# Designing an antibody Fv against a bacterial XRE family regulator

A histidine on a helix, with an aliphatic leucine beside it, is the landmark of this site on a bacterial XRE family transcriptional regulator. Its ring can both pack against side chains and form hydrogen bonds.

Target sequence: MTAAAAAPASQAEEFNPDPGALLDAVTKHLNLKNDAALARALEFAPPVISKIRHSKLPVGAMALIRMHEVSGIEIKDLRALMGDRRKHFRGQASE

Starting Fv: VH: EVQLLESGGGLVQPGGSLRLSCAASGFTISRYLLSWVRQAPGKGLELVSDIRSRALGYATYYSDSVKDRFTISRDDSKNTLYLQMNSLRAEDTAVYYCTVIKSIRKQYWGQGTLVTVSS VL: DIQLTQSPSSLSASVGDRVTITCRASQSVISARINLLHWYQQKPGKAPKLLIYRASSLQSGVPSRFSGSGSGTDFTLTISSLQPEDFATYYCQHVSYLGSTFGGGTKVEIK

Folding the sequences together gives this model.
Amino acid sequence: MTAAAAAPASQAEEFNPDPGALLDAVTKHLNLKNDAALARALEFAPPVISKIRHSKLPVGAMALIRMHEVSGIEIKDLRALMGDRRKHFRGQASE
Amino acid sequence: EVQLLESGGGLVQPGGSLRLSCAASGFTISRYLLSWVRQAPGKGLELVSDIRSRALGYATYYSDSVKDRFTISRDDSKNTLYLQMNSLRAEDTAVYYCTVIKSIRKQYWGQGTLVTVSS
Amino acid sequence: DIQLTQSPSSLSASVGDRVTITCRASQSVISARINLLHWYQQKPGKAPKLLIYRASSLQSGVPSRFSGSGSGTDFTLTISSLQPEDFATYYCQHVSYLGSTFGGGTKVEIK
């Protein structure tokens, strides 16, 4: 009998992080109209959300903390919205 | 510990007014969604109104049954939520609960205050 | 506005029975990949007590005989082995920044 070795999660690394998906989900969750409204709610300067959306600034810890404080969404769920860190390779239920 | 204490309930004639207060202790309300929920005798739970935090512009919501008669407000410096109830009707008779939503999974409830609208 | 329809409106069951209560939303309650649907227990003269949040997550201190399932529009609360202290009315609730709604409630009576 041969035991199959489980591949580490790093070999199925997420290659498509999506700050826009995070911003859109939080904006919809808060029933806000646009990025400008989101920036005001998060108390960011007006261009910061646009820079994050266009990958000119990363989604940093402060942005996640402020999103959590305003929305009540837990930090782990906010991270999931910008990328799937628990992607299941091969489409099967595995740990 | 977190506590919410409602006050201002009582007996009032139809057409009258009451002001409910909810004093919060054990945490600061300034960042949270605050709500009034009522329950008529023998009936289910009904959202009356809610109010967003300062970060969300203090935006309010009113159920259709109370719109234009009730006014929700908050005073974050006094850690207190209010409900001004005008033009009261018999169907407004209920226990009124103050609630605070700190997160999707943590919602705190007061013990309620009874409002009776009767001629 | 989202409407929540619970069924049944009431039921009688014996200690040890499996009890199932359903909640249907008029439209999806998913926001930010989260089912914004919660279950409460209310005993006479008391404020509602949270049992299940996000459709299926058990609140701390709630016995494991309570479970929730479903997604989107159709949700179920299950009590796997009914106990005498479970006599209560159960409500589903949707909470969003657009508002909050409650189902009509399900009264559970112990025979």

Numbering is sequential along each chain, not an antibody scheme. Binder residues carry VH or VL; all others are the target's. The structures and the changes in binding described here are predictions, not measurements.

Initially, that histidine, H29, hydrogen-bonds to VL S31 and packs against VL L36 and VL Y97. VH L56 covers L30 and V70, VH I104 meets G72 and I73, and VL R33 reaches A80 and L81. Salt bridges join VH R31 to E69 and VL R54 to D77. Each candidate is built from and compared with the reference, the best design so far.

## VH S103->T and VH K106->L

This pair of CDR-H3 replacements is predicted to strengthen binding. VH T103 only grazes G72 and E74, as serine did, and neither residue at VH 106 holds a steady target contact. The contacts do not explain the gain, and both replacements enter the reference.

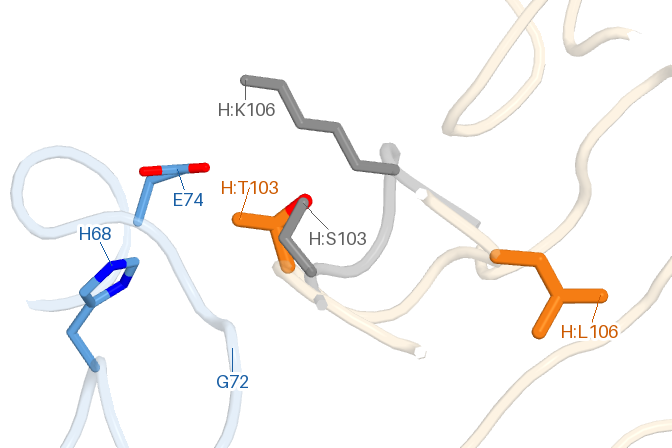
VH S103->T and VH K106->L near H68, G72 and E74, with old side chains gray, new ones orange and target residues blue. The close-ups each come from a single predicted structure, whose polar contacts are dashed; the text counts only contacts that most of the models share.

## VH T103->Y, VH I104->N, VL A32->S and VL R33->I

Predicted affinity falls sharply, and the candidate has no reliable docked position. In the reference, VH I104 packs against H29 and G72, and VL R33 against L81. Polar asparagine may suit the first spot poorly, but the four effects cannot be separated.

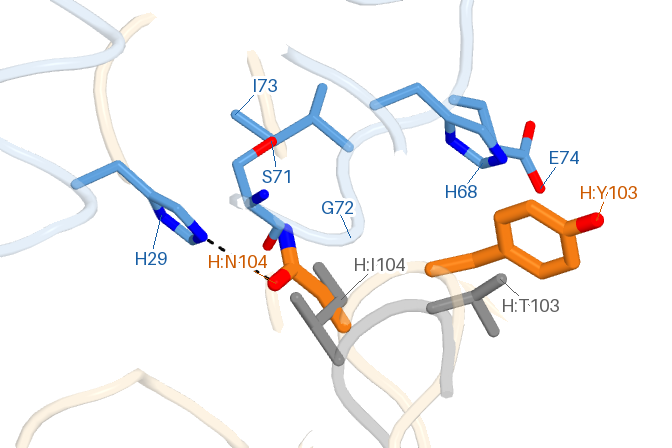
VH I104->N and VH T103->Y, with H29, H68, G72 and I73.

## VL S31->T, VL R33->F, VL I34->P and VL L36->G

The calculation strongly disfavors this CDR-L1 set and finds no convincing complex. The original residues engage H29, L81 and I73. Proline restricts the backbone and glycine removes a packing side chain, so the loop may lose its fit.

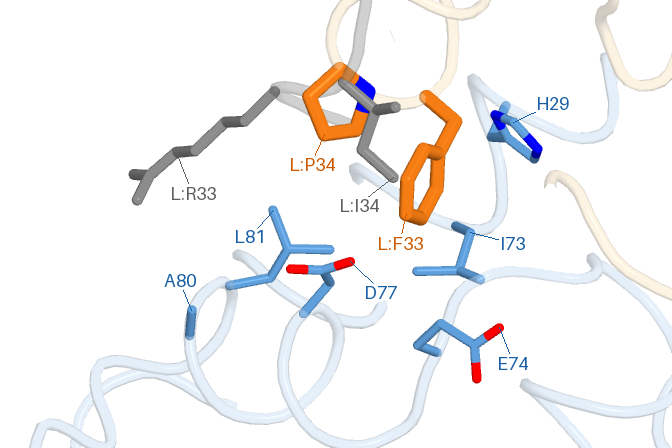
VL R33->F and VL I34->P, laid onto the reference pose near I73, A80 and L81.

## VL S31->P, VL A32->K, VL R54->K and VL Y97->F

These replacements are predicted to weaken binding greatly, leaving the binding geometry uncertain. Proline lacks the hydroxyl that VL S31 offers H29, and phenylalanine lacks that of VL Y97, which hydrogen-bonds to the backbone from V70 to G72. No single cause is isolated.

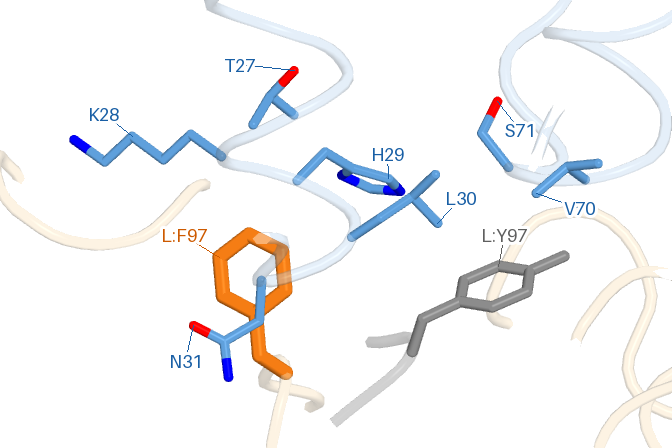
VL Y97->F, laid onto the reference pose beside H29, L30, V70 and S71.

## VH T28->S, VH T103->S, VH Q107->R and VL R33->G

Predicted affinity decreases, and the Fv cannot be placed with confidence. The original VH residues make little or no target contact, whereas VL R33 packs against L81. Losing that side chain is a plausible cause, though unproven.

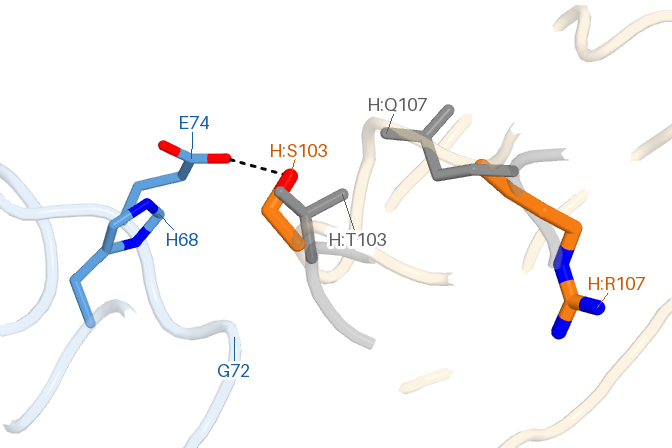
VH T103->S and VH Q107->R, with H68, G72 and E74.

## VL Y97->Q

This CDR-L3 replacement is predicted to be advantageous and joins the reference. Tyrosine packs against L30, V70 and S71 and hydrogen-bonds to the target backbone; glutamine keeps only the S71 packing.

Elsewhere, VH L56 gains packing on L30, VH T103 settles against G72, and VH I104 forms a backbone-to-backbone hydrogen bond with G72. The slimmer side chain may let the VH loops seat better, so a replacement has to be judged across the whole interface.

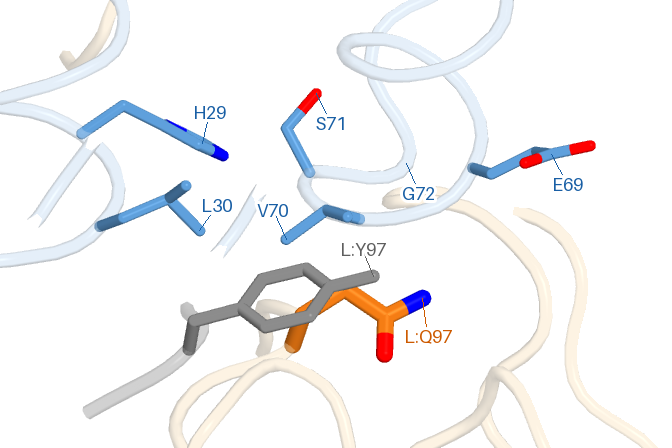
VL Y97->Q, with L30, V70, S71 and G72.

## VH R31->N, VH L56->F, VH I104->V and VL A32->T

The combination is predicted to be very damaging, and no dependable pose emerges. Asparagine cannot reproduce the salt bridge from VH R31 to E69, while phenylalanine puts a rigid ring where VH L56 fits against L30 and V70. Either could contribute, as could the other replacements.

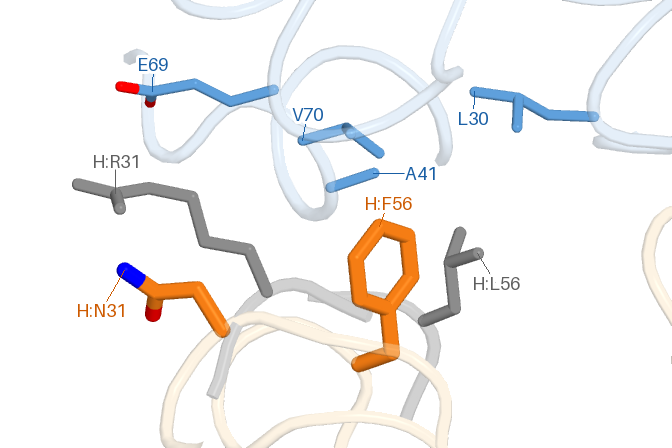
VH L56->F and VH R31->N, laid onto the reference pose near L30, E69 and V70.

## VH R31->Y, VL A32->G, VL R54->N and VL L98->E

Predicted affinity drops steeply, with the docking unresolved. The candidate removes the arginines paired with E69 and D77 and introduces a charge where VL L98 packs against L30 and N31. It cannot tell us which loss matters most.

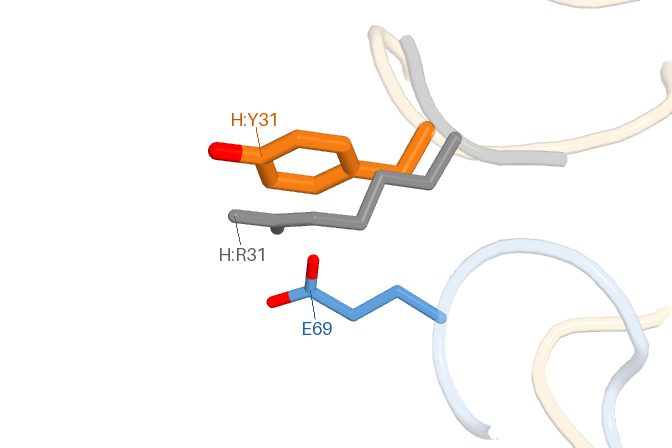
VH R31->Y, laid onto the reference pose beside E69.

## VL S31->T

This CDR-L1 replacement is disfavored by the calculation. Threonine keeps the hydrogen bond to H29 and adds packing against it. VL I34 also gains contact with I73, but VH T103 loses its packing on G72. The extra methyl may shift the Fv unhelpfully, so serine stays.

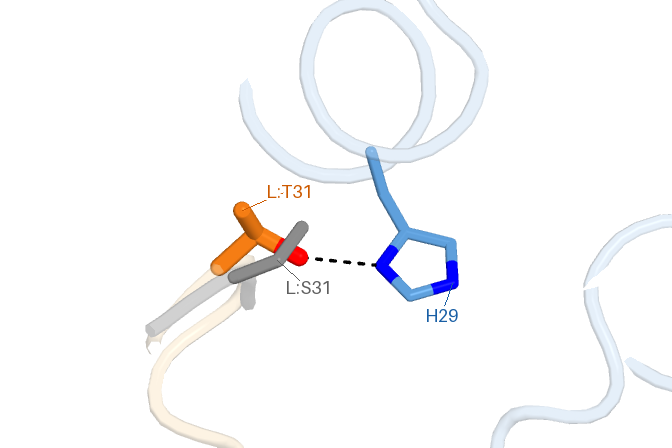
VL S31->T beside H29.

## VH Q107->H, VL R54->S, VL V95->L and VL S96->P

Predicted affinity rises, and this candidate becomes the reference. None of the new side chains steadily touches the target, and the salt bridge from VL R54 to D77 disappears.

VH R52 now hydrogen-bonds to the L30 backbone, VL I34 packs against I73, and VL Q97 moves from S71 to H29. Packing is lost between VH R31 and E69 and between VH A55 and V70. Altered loop shape could explain the gain, but the credit belongs to the set.

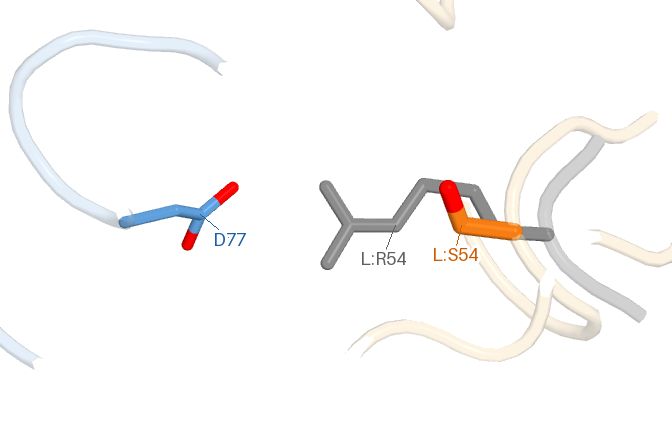
VL R54->S near D77.

## VH L56->F, VH I104->Q, VL S31->K and VL R33->K

Binding is predicted to weaken severely, and the model settles on no trustworthy arrangement. All four original residues engage the target: VH L56 at L30, L32 and V70, VH I104 at G72 and I73, VL S31 at H29, and VL R33 at A80 and L81. The loss may be cumulative.

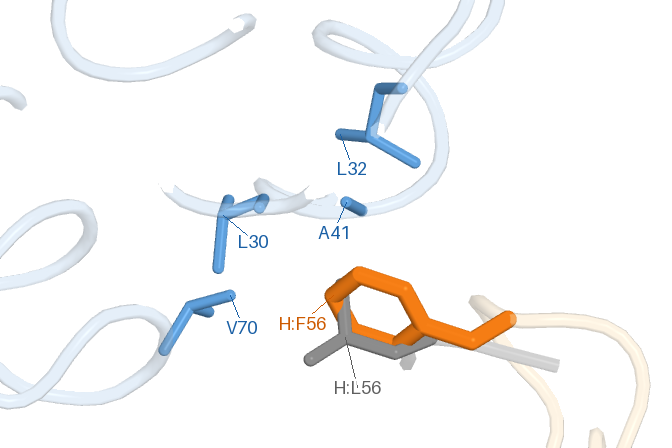
VH L56->F, with L30, L32, A41 and V70.

## VH R52->K and VL I34->L

The pair is predicted to be tolerated, with essentially no change. Lysine keeps the hydrogen bond to the L30 backbone, and leucine keeps the I73 packing while also touching D77. Similar chemistry appears to do the same jobs, and the reference stands.

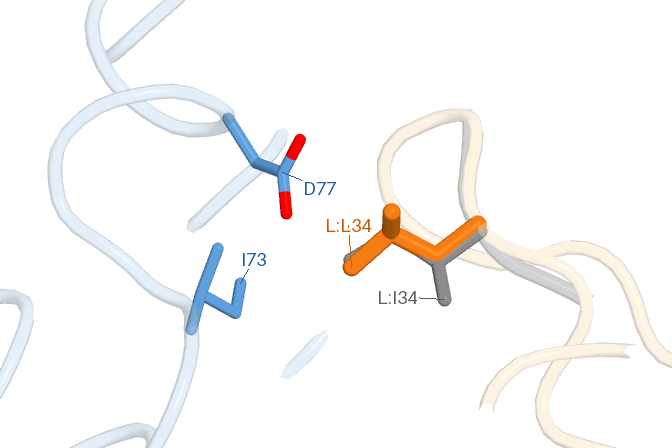
VL I34->L, with I73 and D77.

## VH T103->K

Predicted affinity decreases. Threonine packs against H68 and G72, whereas lysine retains only H68 and forms no salt bridge with nearby E74. A compact side chain seems better suited to lying against the glycine.

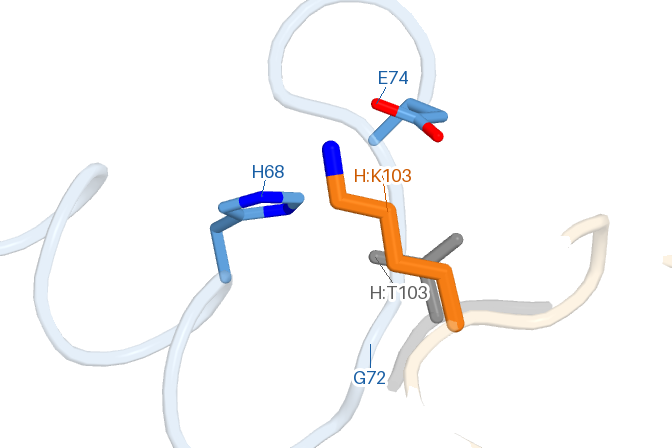
VH T103->K, with H68, G72 and E74.

## VL A32->R

This single CDR-L1 replacement is predicted to be highly damaging. Alanine nestles against H29 and L81; arginine instead lies along D24, A25 and K28. H29 loses its hydrogen bond to VL S31 and its packing with VL L36, and new contacts from VL I34 to H29 and VH R105 to E74 do not compensate. Arginine is probably too large for the space and displaces the loop.

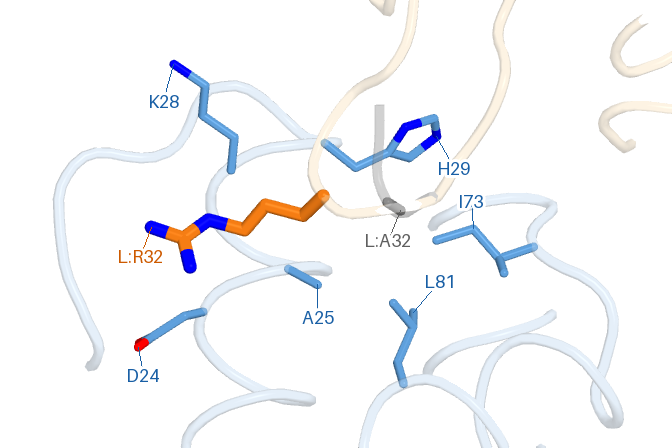
VL A32->R, with D24, A25, K28, H29 and L81.

## VH R105->Y and VL S31->E

The calculation heavily disfavors this pair and yields no credible docking. Tyrosine cannot maintain the salt bridge from VH R105 to E74, and glutamate brings length and charge to the small serine's place beside H29. Either loss could be responsible.

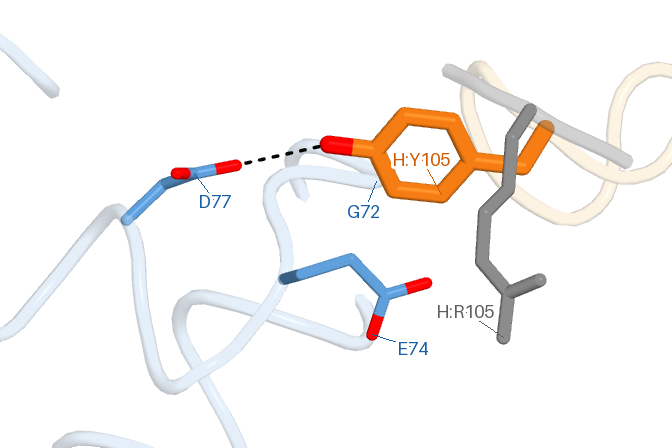
VH R105->Y, with G72, E74 and D77.

## VL R33->F

This replacement is predicted to weaken binding. Phenylalanine still packs against L81 but loses the hydrogen bond to the A80 backbone. Arginine likely suits this spot because it combines an aliphatic stem for packing with a tip that donates hydrogen bonds.

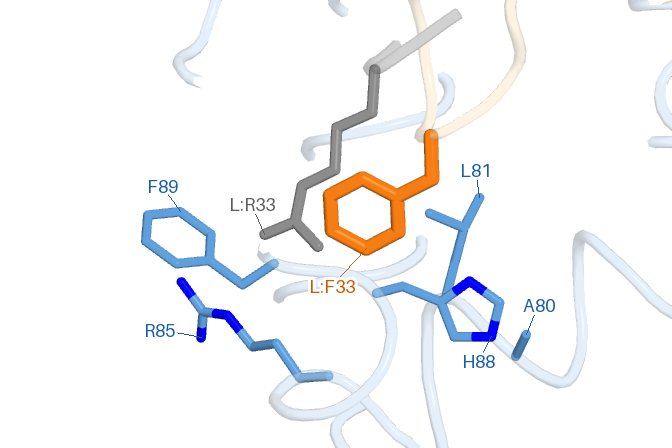
VL R33->F, with A80, L81 and F89.

## VH A55->I

Predicted affinity is about unchanged. In CDR-H2, isoleucine keeps alanine's contact with A41 and extends to E43, but packing is lost between VH L56 and L30 and between VL A32 and L81. Gains and losses may cancel, and the reference keeps alanine.

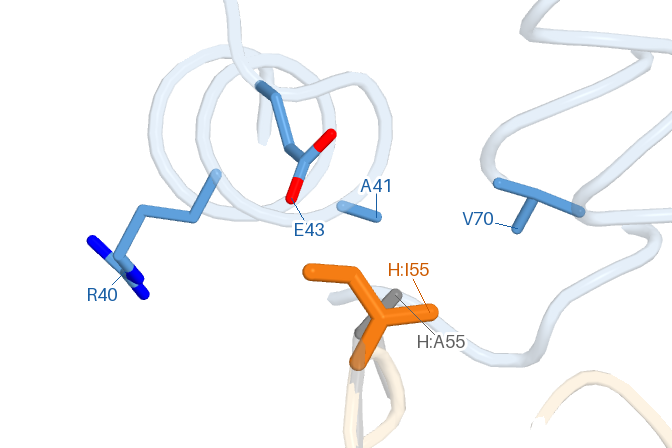
VH A55->I, with A41, E43 and V70.

## VH A55->N and VL A32->N

Predicted affinity falls markedly. VH N55 keeps the A41 contact and hydrogen-bonds to E43, which also gains a salt bridge from VH R31. However, VL N32 leaves H29 and L81 for K28 and A25, hydrogen-bonding to the latter's backbone, and VH I104 loses its packing on G72 and I73. The resemblance to VL A32->R suggests crowding at that position, although neither asparagine is tested alone.

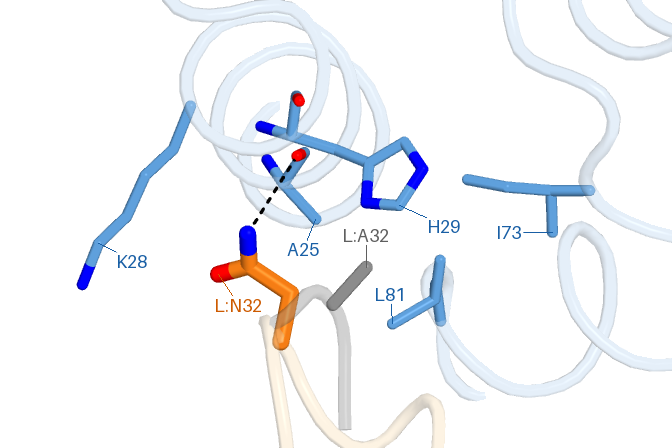
VL A32->N, with A25, K28, H29 and L81.

## The resulting design

The best design carries VH S103->T, K106->L and Q107->H, with VL R54->S, V95->L, S96->P and Y97->Q. Its predicted binding is far stronger than that of the starting Fv, and its modelled interface is moderately confident.

Final Fv: VH: EVQLLESGGGLVQPGGSLRLSCAASGFTISRYLLSWVRQAPGKGLELVSDIRSRALGYATYYSDSVKDRFTISRDDSKNTLYLQMNSLRAEDTAVYYCTVIKTIRLHYWGQGTLVTVSS VL: DIQLTQSPSSLSASVGDRVTITCRASQSVISARINLLHWYQQKPGKAPKLLIYSASSLQSGVPSRFSGSGSGTDFTLTISSLQPEDFATYYCQHLPQLGSTFGGGTKVEIK

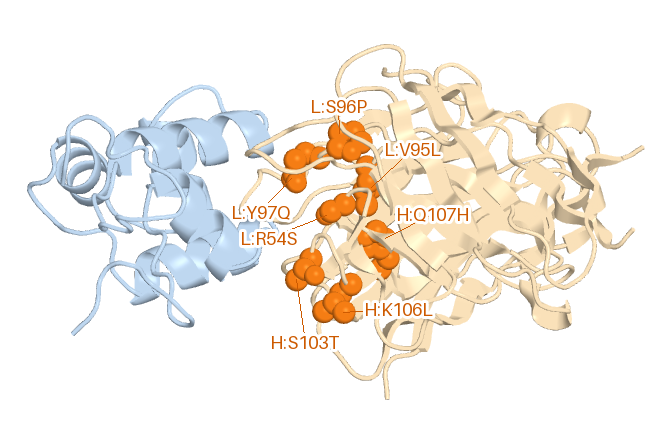
The whole final complex, with the target pale blue, the binder pale orange and side chains that differ from the start as orange spheres.

## What this target wants from a binder

Around H29, the predictions favor a close fit: serine at VL 31 for a hydrogen bond, alanine at VL 32, and glutamine over tyrosine at VL 97, with VL L36 packing alongside. They favor arginine at VL 33, where it meets both L81 and the A80 backbone, and compact threonine over lysine at VH 103.

The preferred model also keeps aliphatic side chains on nonpolar patches: VH L56 on L30, L32 and V70, VH I104 on G72 and I73, and isoleucine or leucine at VL 34 on I73. VH R31 and VH R105 pair with E69 and E74, and a basic residue at VH 52 hydrogen-bonds to the L30 backbone. These positions are varied only in combinations, so their individual importance is less certain. The D77 salt bridge appears dispensable in the final setting.

The predictions argue against added bulk at VL 31 and VL 32, against replacing several contact residues together, and against gaining peripheral contacts at the expense of those with H29 and G72.